# Mutating a minibinder against urease subunit beta

The target is urease subunit beta from Corynebacterium, possibly one domain of it: MSSGFNAYITQPGEIVMNEGRATVTVSVANTGDRAIQVGSHYHFFEANAALEFDREAAYGRHLAIPSGLAIRFEPGDTREVELVDFGGARVLYGFSNLVDGPLDDEEIREQAMRRLEDFLKNSNSEDNVAQQRITPHEE

The starting design is a 75-residue minibinder: DKYLRRVRKTADKVLKYAKKNPKDDIIVDFEELRGLSKKMVRRIVRIFREIAKYVPEITLYLIIAGRLHKLRLKN

The predicted pose of the binder on its target:
């Protein structure tokens, strides 16, 4: 390898992305009974509802870790993570479908906050979540 | 079949947005869809690749079944 440094040092985009971008630190508690893994590109605002953290601070942000890596949250674990704003791609569709639009649109953000309330409430009702998953198979 | 309805609904939203904002980079994440066959993944990728034909400037990142597809081919 002529660069001598695999993946990290020879990839200026990763270094610039981490060094040139402000981070926000949030404390994340896994209040569920199963391990939860969140990848580097996932919109952290929409992460599994069993993770308890400052969701408003996570809006429009993802884990500040190298691309392709992930953080695993064990049941009952609490740990701090660093989040960074989504850079060039600030229009999100999918994930947990809380946004589905441009992150910086005021109405989209307000809608996302309302959807977050339902998202978190449904995770506290195991019967509702289980029924939703089973219903798609019955058609 | 149920997944295809959700995917097409998302694709319609993405197309509508992209036509009005062709230089905005878009992320579409379908990691919440479980049990997708390779055939279904290819079909979903094709749906979003068609958007690039209508919006030549689009840059779209599609994340599905643990893989990232960049759909900015010749535009």

The site centers on a short target strand, Val91, Leu92 and Tyr93, and the loops around it. The binder's first strand pairs with this stretch: its Ile27 and Asp29 form backbone hydrogen bonds with the target's Val91, Tyr93 and Phe95. From the binder's first helix, Thr10, Lys13 and Val14 gather around target Tyr93, and Lys13 also forms a salt bridge with target Asp100.

All structures and outcomes here are computed predictions, and no binding has been measured. Each trial makes one mutation in the best binder so far, called the reference.

## Trial 1: L71Y

What is the expected outcome of L71Y? Probably improved binding, so the variant becomes the reference. Position 71 lies in the binder's third strand, where neither leucine nor the aromatic tyrosine keeps steady contact with the target. The contacts do not explain the gain.

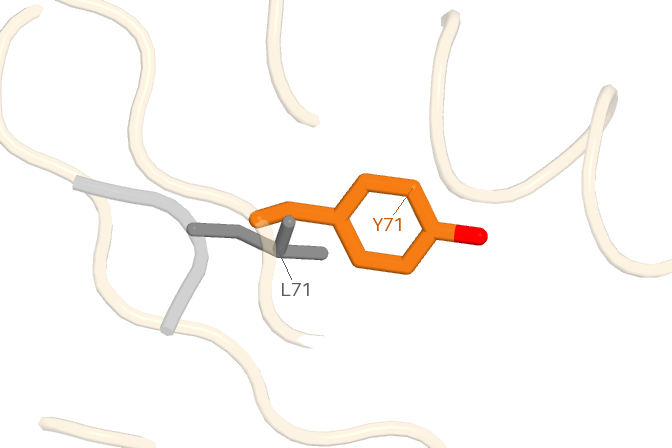
L71Y, with the old side chain gray and the new one orange; target residues, blue in other close-ups, are too distant to appear. These views use one predicted model apiece and draw its polar contacts as dashes; the text goes by what most predictions agree on, which may be fewer bonds.

## Trial 2: V14Y

What happens to binding if V14Y is introduced? It is predicted to fall sharply. The binder's Val14 rests against target Tyr93, whereas the variant has no reliably placed complex. A tyrosine ring may be too bulky for the space between helix and target.

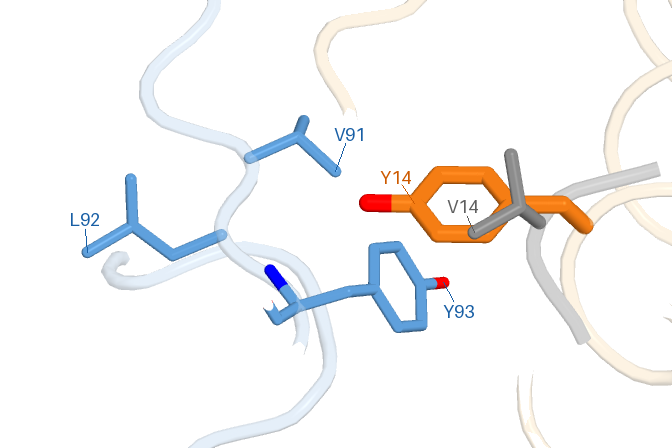
V14Y overlaid on the reference pose, with target Val91, Leu92 and Tyr93.

## Trial 3: T10M

Is there any benefit from T10M? None, as it is a large predicted liability. The binder's Thr10, a helical turn from Val14, also leans on target Tyr93. With methionine the binding arrangement becomes uncertain, perhaps because a long, flexible chain is a poor substitute for compact, polar threonine.

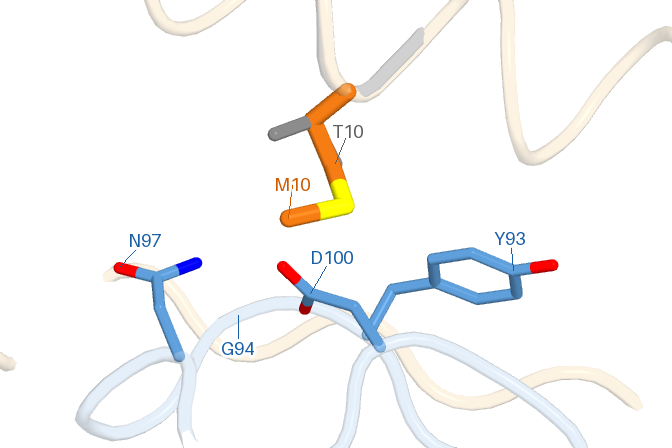
T10M overlaid on the reference pose, with target Tyr93, Gly94, Asn97 and Asp100.

## Trial 4: Y17N

If the Y17N variant were built, would it beat the reference? Probably not; its predicted binding falls far short. Tyr17, on the binder's first helix, spans the target's Val91, Tyr93 and Pro102, but the shorter asparagine reaches only Tyr93. The binder shifts, bringing its Asp24 to target Val91 and its Glu31 to target His41 and Tyr42, which apparently cannot make up for the lost packing.

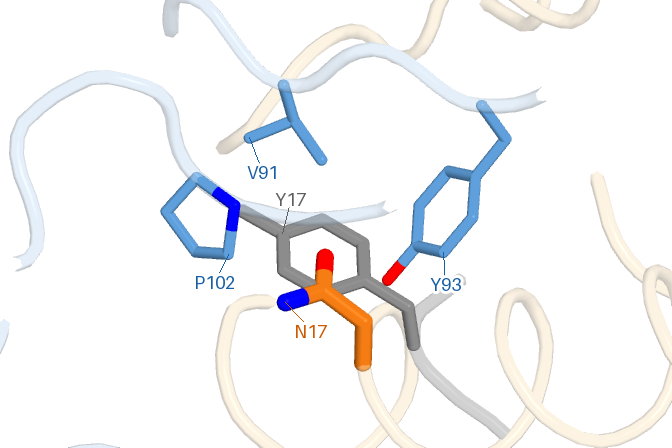
Y17N beside target Val91, Tyr93 and Pro102.

## Trial 5: D24N

Would you keep D24N or drop it? Drop it, since modelled binding suffers badly. Asp24, in the loop before the binder's first strand, touches target Ala89. Asparagine meets target Val91 instead, and the binder moves. The two side chains are similar in size, which suggests that the negative charge matters.

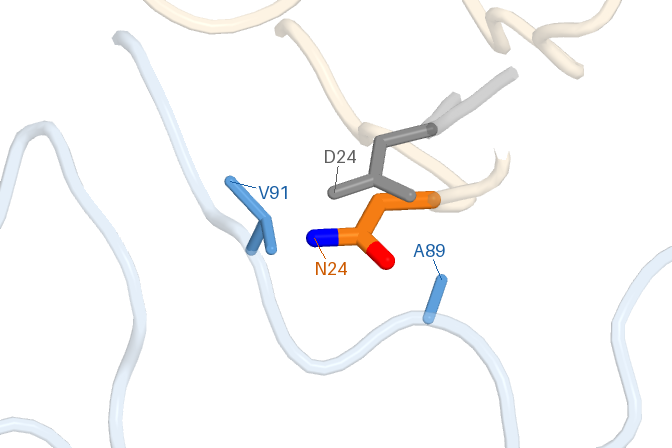
D24N beside target Ala89 and Val91.

## Trial 6: Y17R

What should we expect from Y17R? Binding is predicted to improve, and the mutation joins L71Y in the reference. Arginine gives up target Val91 but keeps Tyr93 and Pro102, plausibly because its long hydrocarbon stem reaches where asparagine cannot.

The binder also repositions. Its Glu31 hydrogen-bonds to target His41 and lies against target Tyr42, and its Tyr61 meets His41, while its Asp29 and Glu32 let go of Tyr42. Y17N produces the same Glu31 contacts, so these alone are unlikely to explain the gain.

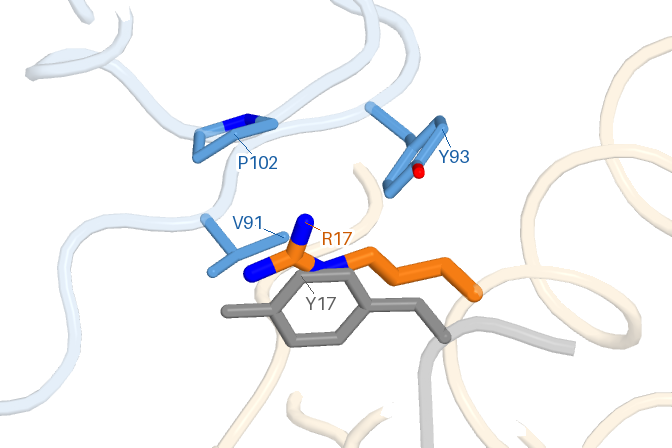
Y17R beside target Val91, Tyr93 and Pro102.

## Trial 7: Y3D

How does binding respond to Y3D? It drops steeply in the prediction. Neither residue at this early position in the binder's first helix steadily touches the target. Yet the binder's Asp29 and Tyr61 lose contacts with target His41, and its Glu31 leaves target Tyr42. The effect looks indirect, possibly acting through the binder's own fold.

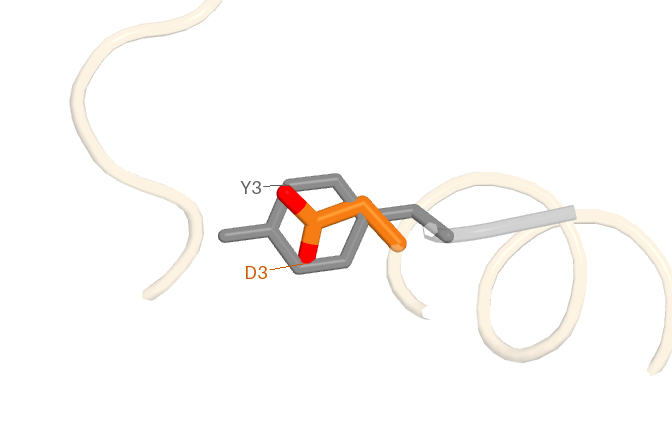
Y3D, with no target residue near enough to draw.

## Trial 8: D24K

Does D24K bring any benefit? No, it is expected to be a serious liability. The binder's Asp24 now sits against target Val91, and with lysine no dependable pose emerges. Lysine adds length and reverses the charge, so the result fits a preference for a short, acidic residue.

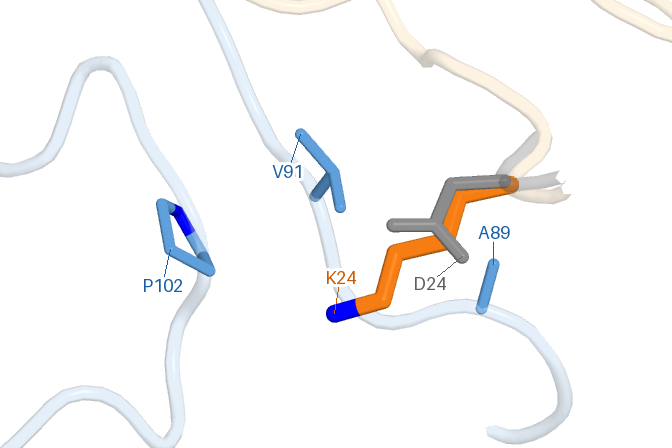
D24K overlaid on the reference pose, with target Ala89, Val91 and Pro102.

## Trial 9: R17T

Would a binder carrying R17T outdo the reference? Probably not; it is predicted to bind far less well. Threonine stays against target Tyr93 and even hydrogen-bonds to it, but loses arginine's contact with target Pro102. As with asparagine, the side chain seems too short.

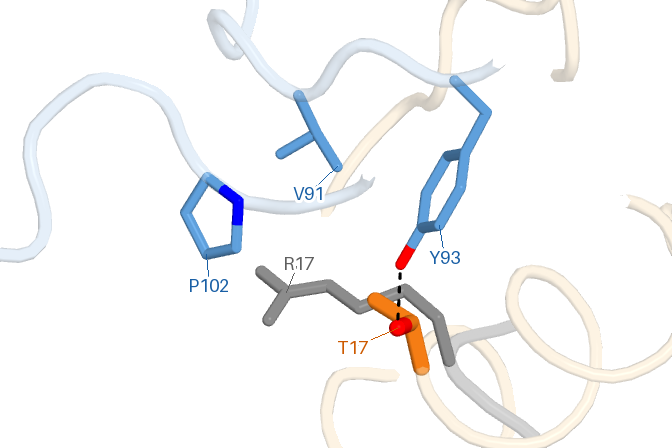
R17T beside target Val91, Tyr93 and Pro102.

## Trial 10: R67S

Is R67S one to keep or to drop? Drop it, because predicted binding suffers greatly. Arg67, in the binder's third strand, has no lasting target contact, yet serine leaves the complex poorly defined. The contacts offer no explanation.

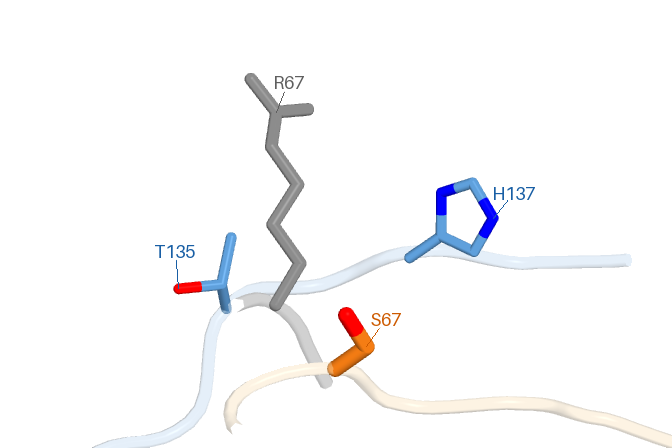
R67S with target Thr135 and His137.

## Trial 11: T10I

What is the likely outcome of T10I? Predicted binding is greatly diminished. The binder's Thr10 now only grazes target Tyr93 and Asn97, while isoleucine settles against Tyr93. The binder's Arg17, Asp24 and Val28 gain contacts too, but its Leu68 loses target His41. Extra packing is no guarantee of improvement, and these changes do not clearly account for so large a loss.

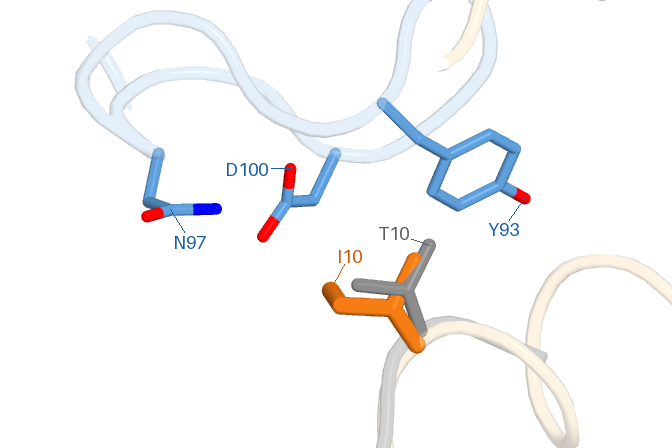
T10I beside target Tyr93, Asn97 and Asp100.

## Trial 12: D24S

What happens when D24S goes in? Computed binding decreases sharply. Where the binder's Asp24 touches target Val91, serine yields no trustworthy placement. Being small and polar seems insufficient here. The carboxylate may help shape the binder's loop, since it has no charged partner on the target.

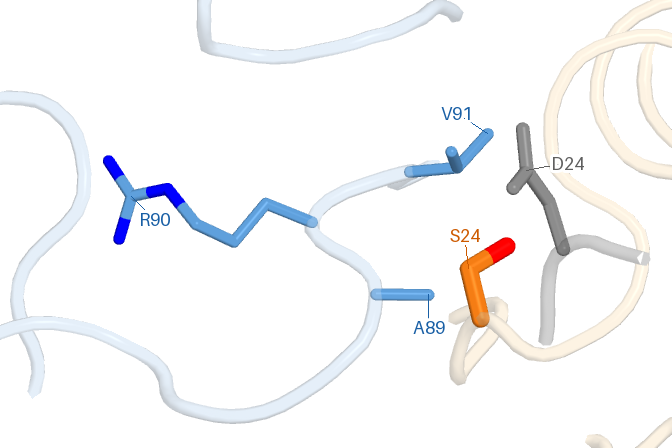
D24S overlaid on the reference pose, with target Ala89, Arg90 and Val91.

## Trial 13: D29I

Is anything gained from D29I? Nothing; the prediction shows a major loss. The binder's Asp29 pairs its backbone with target Tyr93 and Phe95, lies against Phe95 and hydrogen-bonds to target His41. Isoleucine's side chain cannot hydrogen-bond, which may be part of why the variant finds no convincing pose.

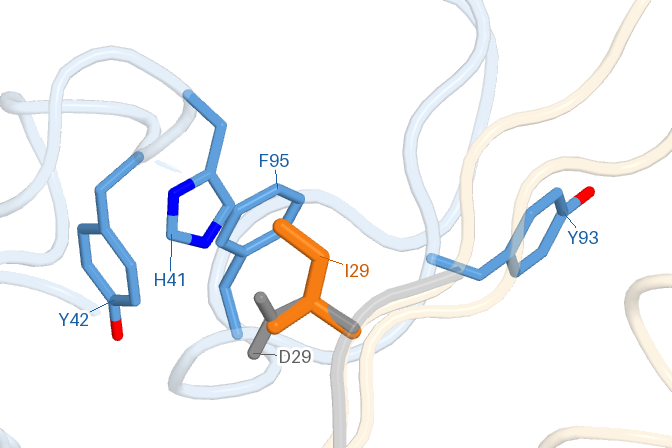
D29I overlaid on the reference pose, with target His41, Tyr42, Tyr93 and Phe95.

## Trial 14: D29W

Assuming D29W were built, would it beat the reference? Probably not; predicted binding falls short, though less severely than with isoleucine. Tryptophan preserves the backbone pairing and spreads over target His41, Tyr42 and Phe95. However, the binder shifts: its Glu31 moves its hydrogen bond from His41 to Tyr42, and its Leu68 leaves His41. Aspartate's own bond to His41 is also gone, suggesting that aromatic packing does not fully replace polar contact there.

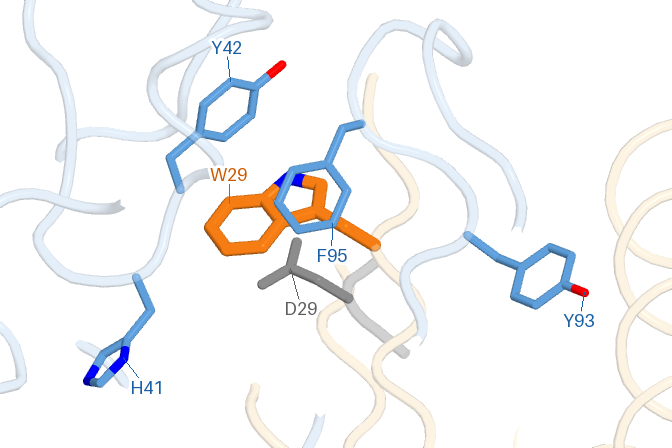
D29W beside target His41, Tyr42, Tyr93 and Phe95.

## Trial 15: R17I

Should R17I stay or go? It goes, as expected binding is much weaker. The binder's Arg17 lies along target Tyr93 and Pro102, while the isoleucine variant cannot be placed with confidence. Hydrophobic character alone seems not to be enough when the side chain is short and branched.

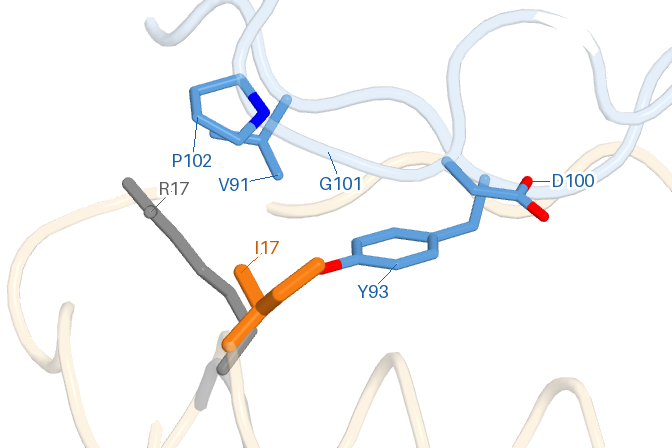
R17I overlaid on the reference pose, with target Val91, Tyr93, Asp100, Gly101 and Pro102.

## Trial 16: K70E

What is K70E expected to do? It probably improves binding, and it joins L71Y and Y17R in the reference. Neither lysine nor glutamate at this third-strand position holds a target contact. Elsewhere, the binder's Arg17 gains target Val91, its Asp24 touches target Ala89, and its Asp25 hydrogen-bonds to the backbone of that alanine. The charge reversal may help indirectly, by a route the contacts do not reveal.

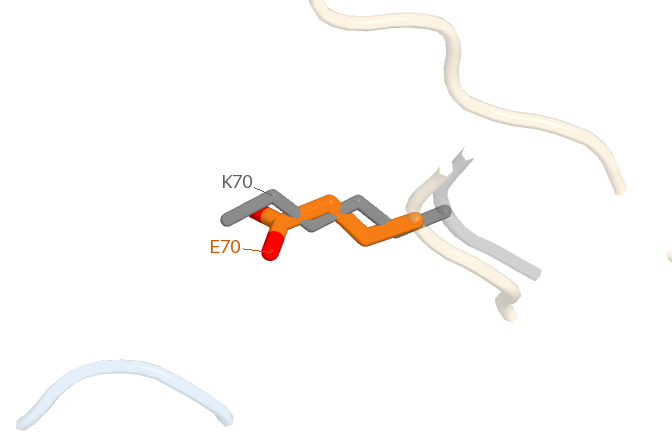
K70E, with no target residue near enough to draw.

## Trial 17: E31T

What becomes of binding with E31T? It is predicted to stay about the same, and the reference keeps glutamate. The binder's loop residue Glu31 hydrogen-bonds to target His41 and rests on target Tyr42. Threonine only brushes them and the pose moves, so these Glu31 contacts appear dispensable.

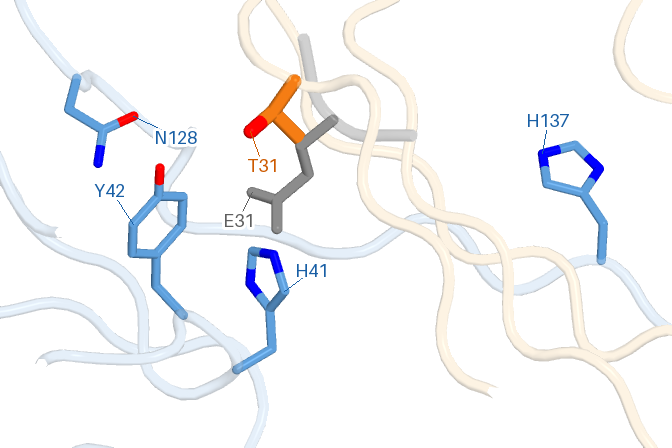
E31T with target His41, Tyr42, Asn128 and His137.

## Trial 18: T10S

Does binding benefit from T10S? No, the predicted cost is large. Although the binder's Thr10 only skims target Tyr93 and Asn97, removing its methyl group leaves the pose unresolved. Since methionine and isoleucine also fare badly, the position may need threonine's combination of small size, branching and a hydroxyl group.

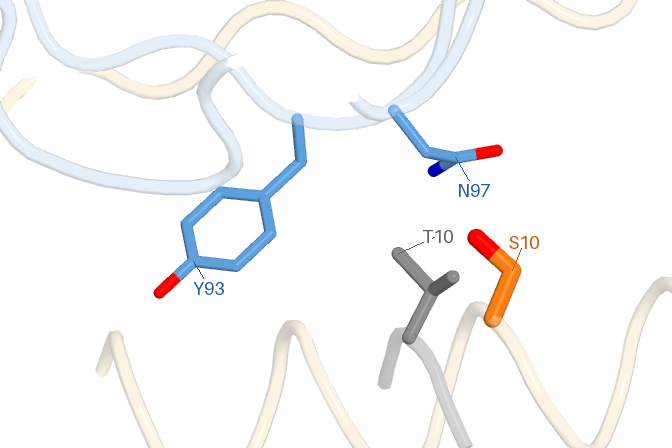
T10S beside target Tyr93 and Asn97.

## The design with Y17R, K70E and L71Y

The best design overall carries these three mutations. Its interface is confidently modelled, and it is predicted to bind far better than the starting design.

Its sequence is: DKYLRRVRKTADKVLKRAKKNPKDDIIVDFEELRGLSKKMVRRIVRIFREIAKYVPEITLYLIIAGRLHEYRLKN

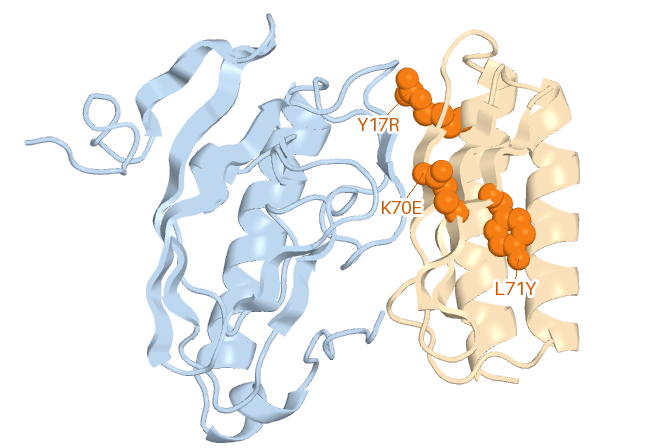
The final complex, with the target pale blue, the binder pale orange and the side chains from Y17R, K70E and L71Y as orange spheres.

## What this target wants from a binder

The predictions favor a binder strand that pairs with the target backbone from Val91 to Phe95, with hydrophobic side chains like the binder's Ile26 and Ile27 covering the nonpolar surface. Around target Tyr93, they favor a helix with compact Val14, threonine at position 10, and a long side chain at 17 that reaches target Pro102, arginine being the best tried. The binder's Lys13 adds a salt bridge to target Asp100, although it and the two isoleucines are untested by mutation.

Aspartate is preferred at binder position 24, near target Ala89, and at 29, where it hydrogen-bonds to target His41. The binder's Tyr61 and Leu68 also rest against that histidine, while its position 31 tolerates threonine. Away from steady contact, the predictions favor the binder's Tyr3, Arg67, Glu70 and Tyr71. They argue against a bulky ring at 14, shorter side chains at 17, loss of the negative charge at 24 and hydrophobic replacements at 29.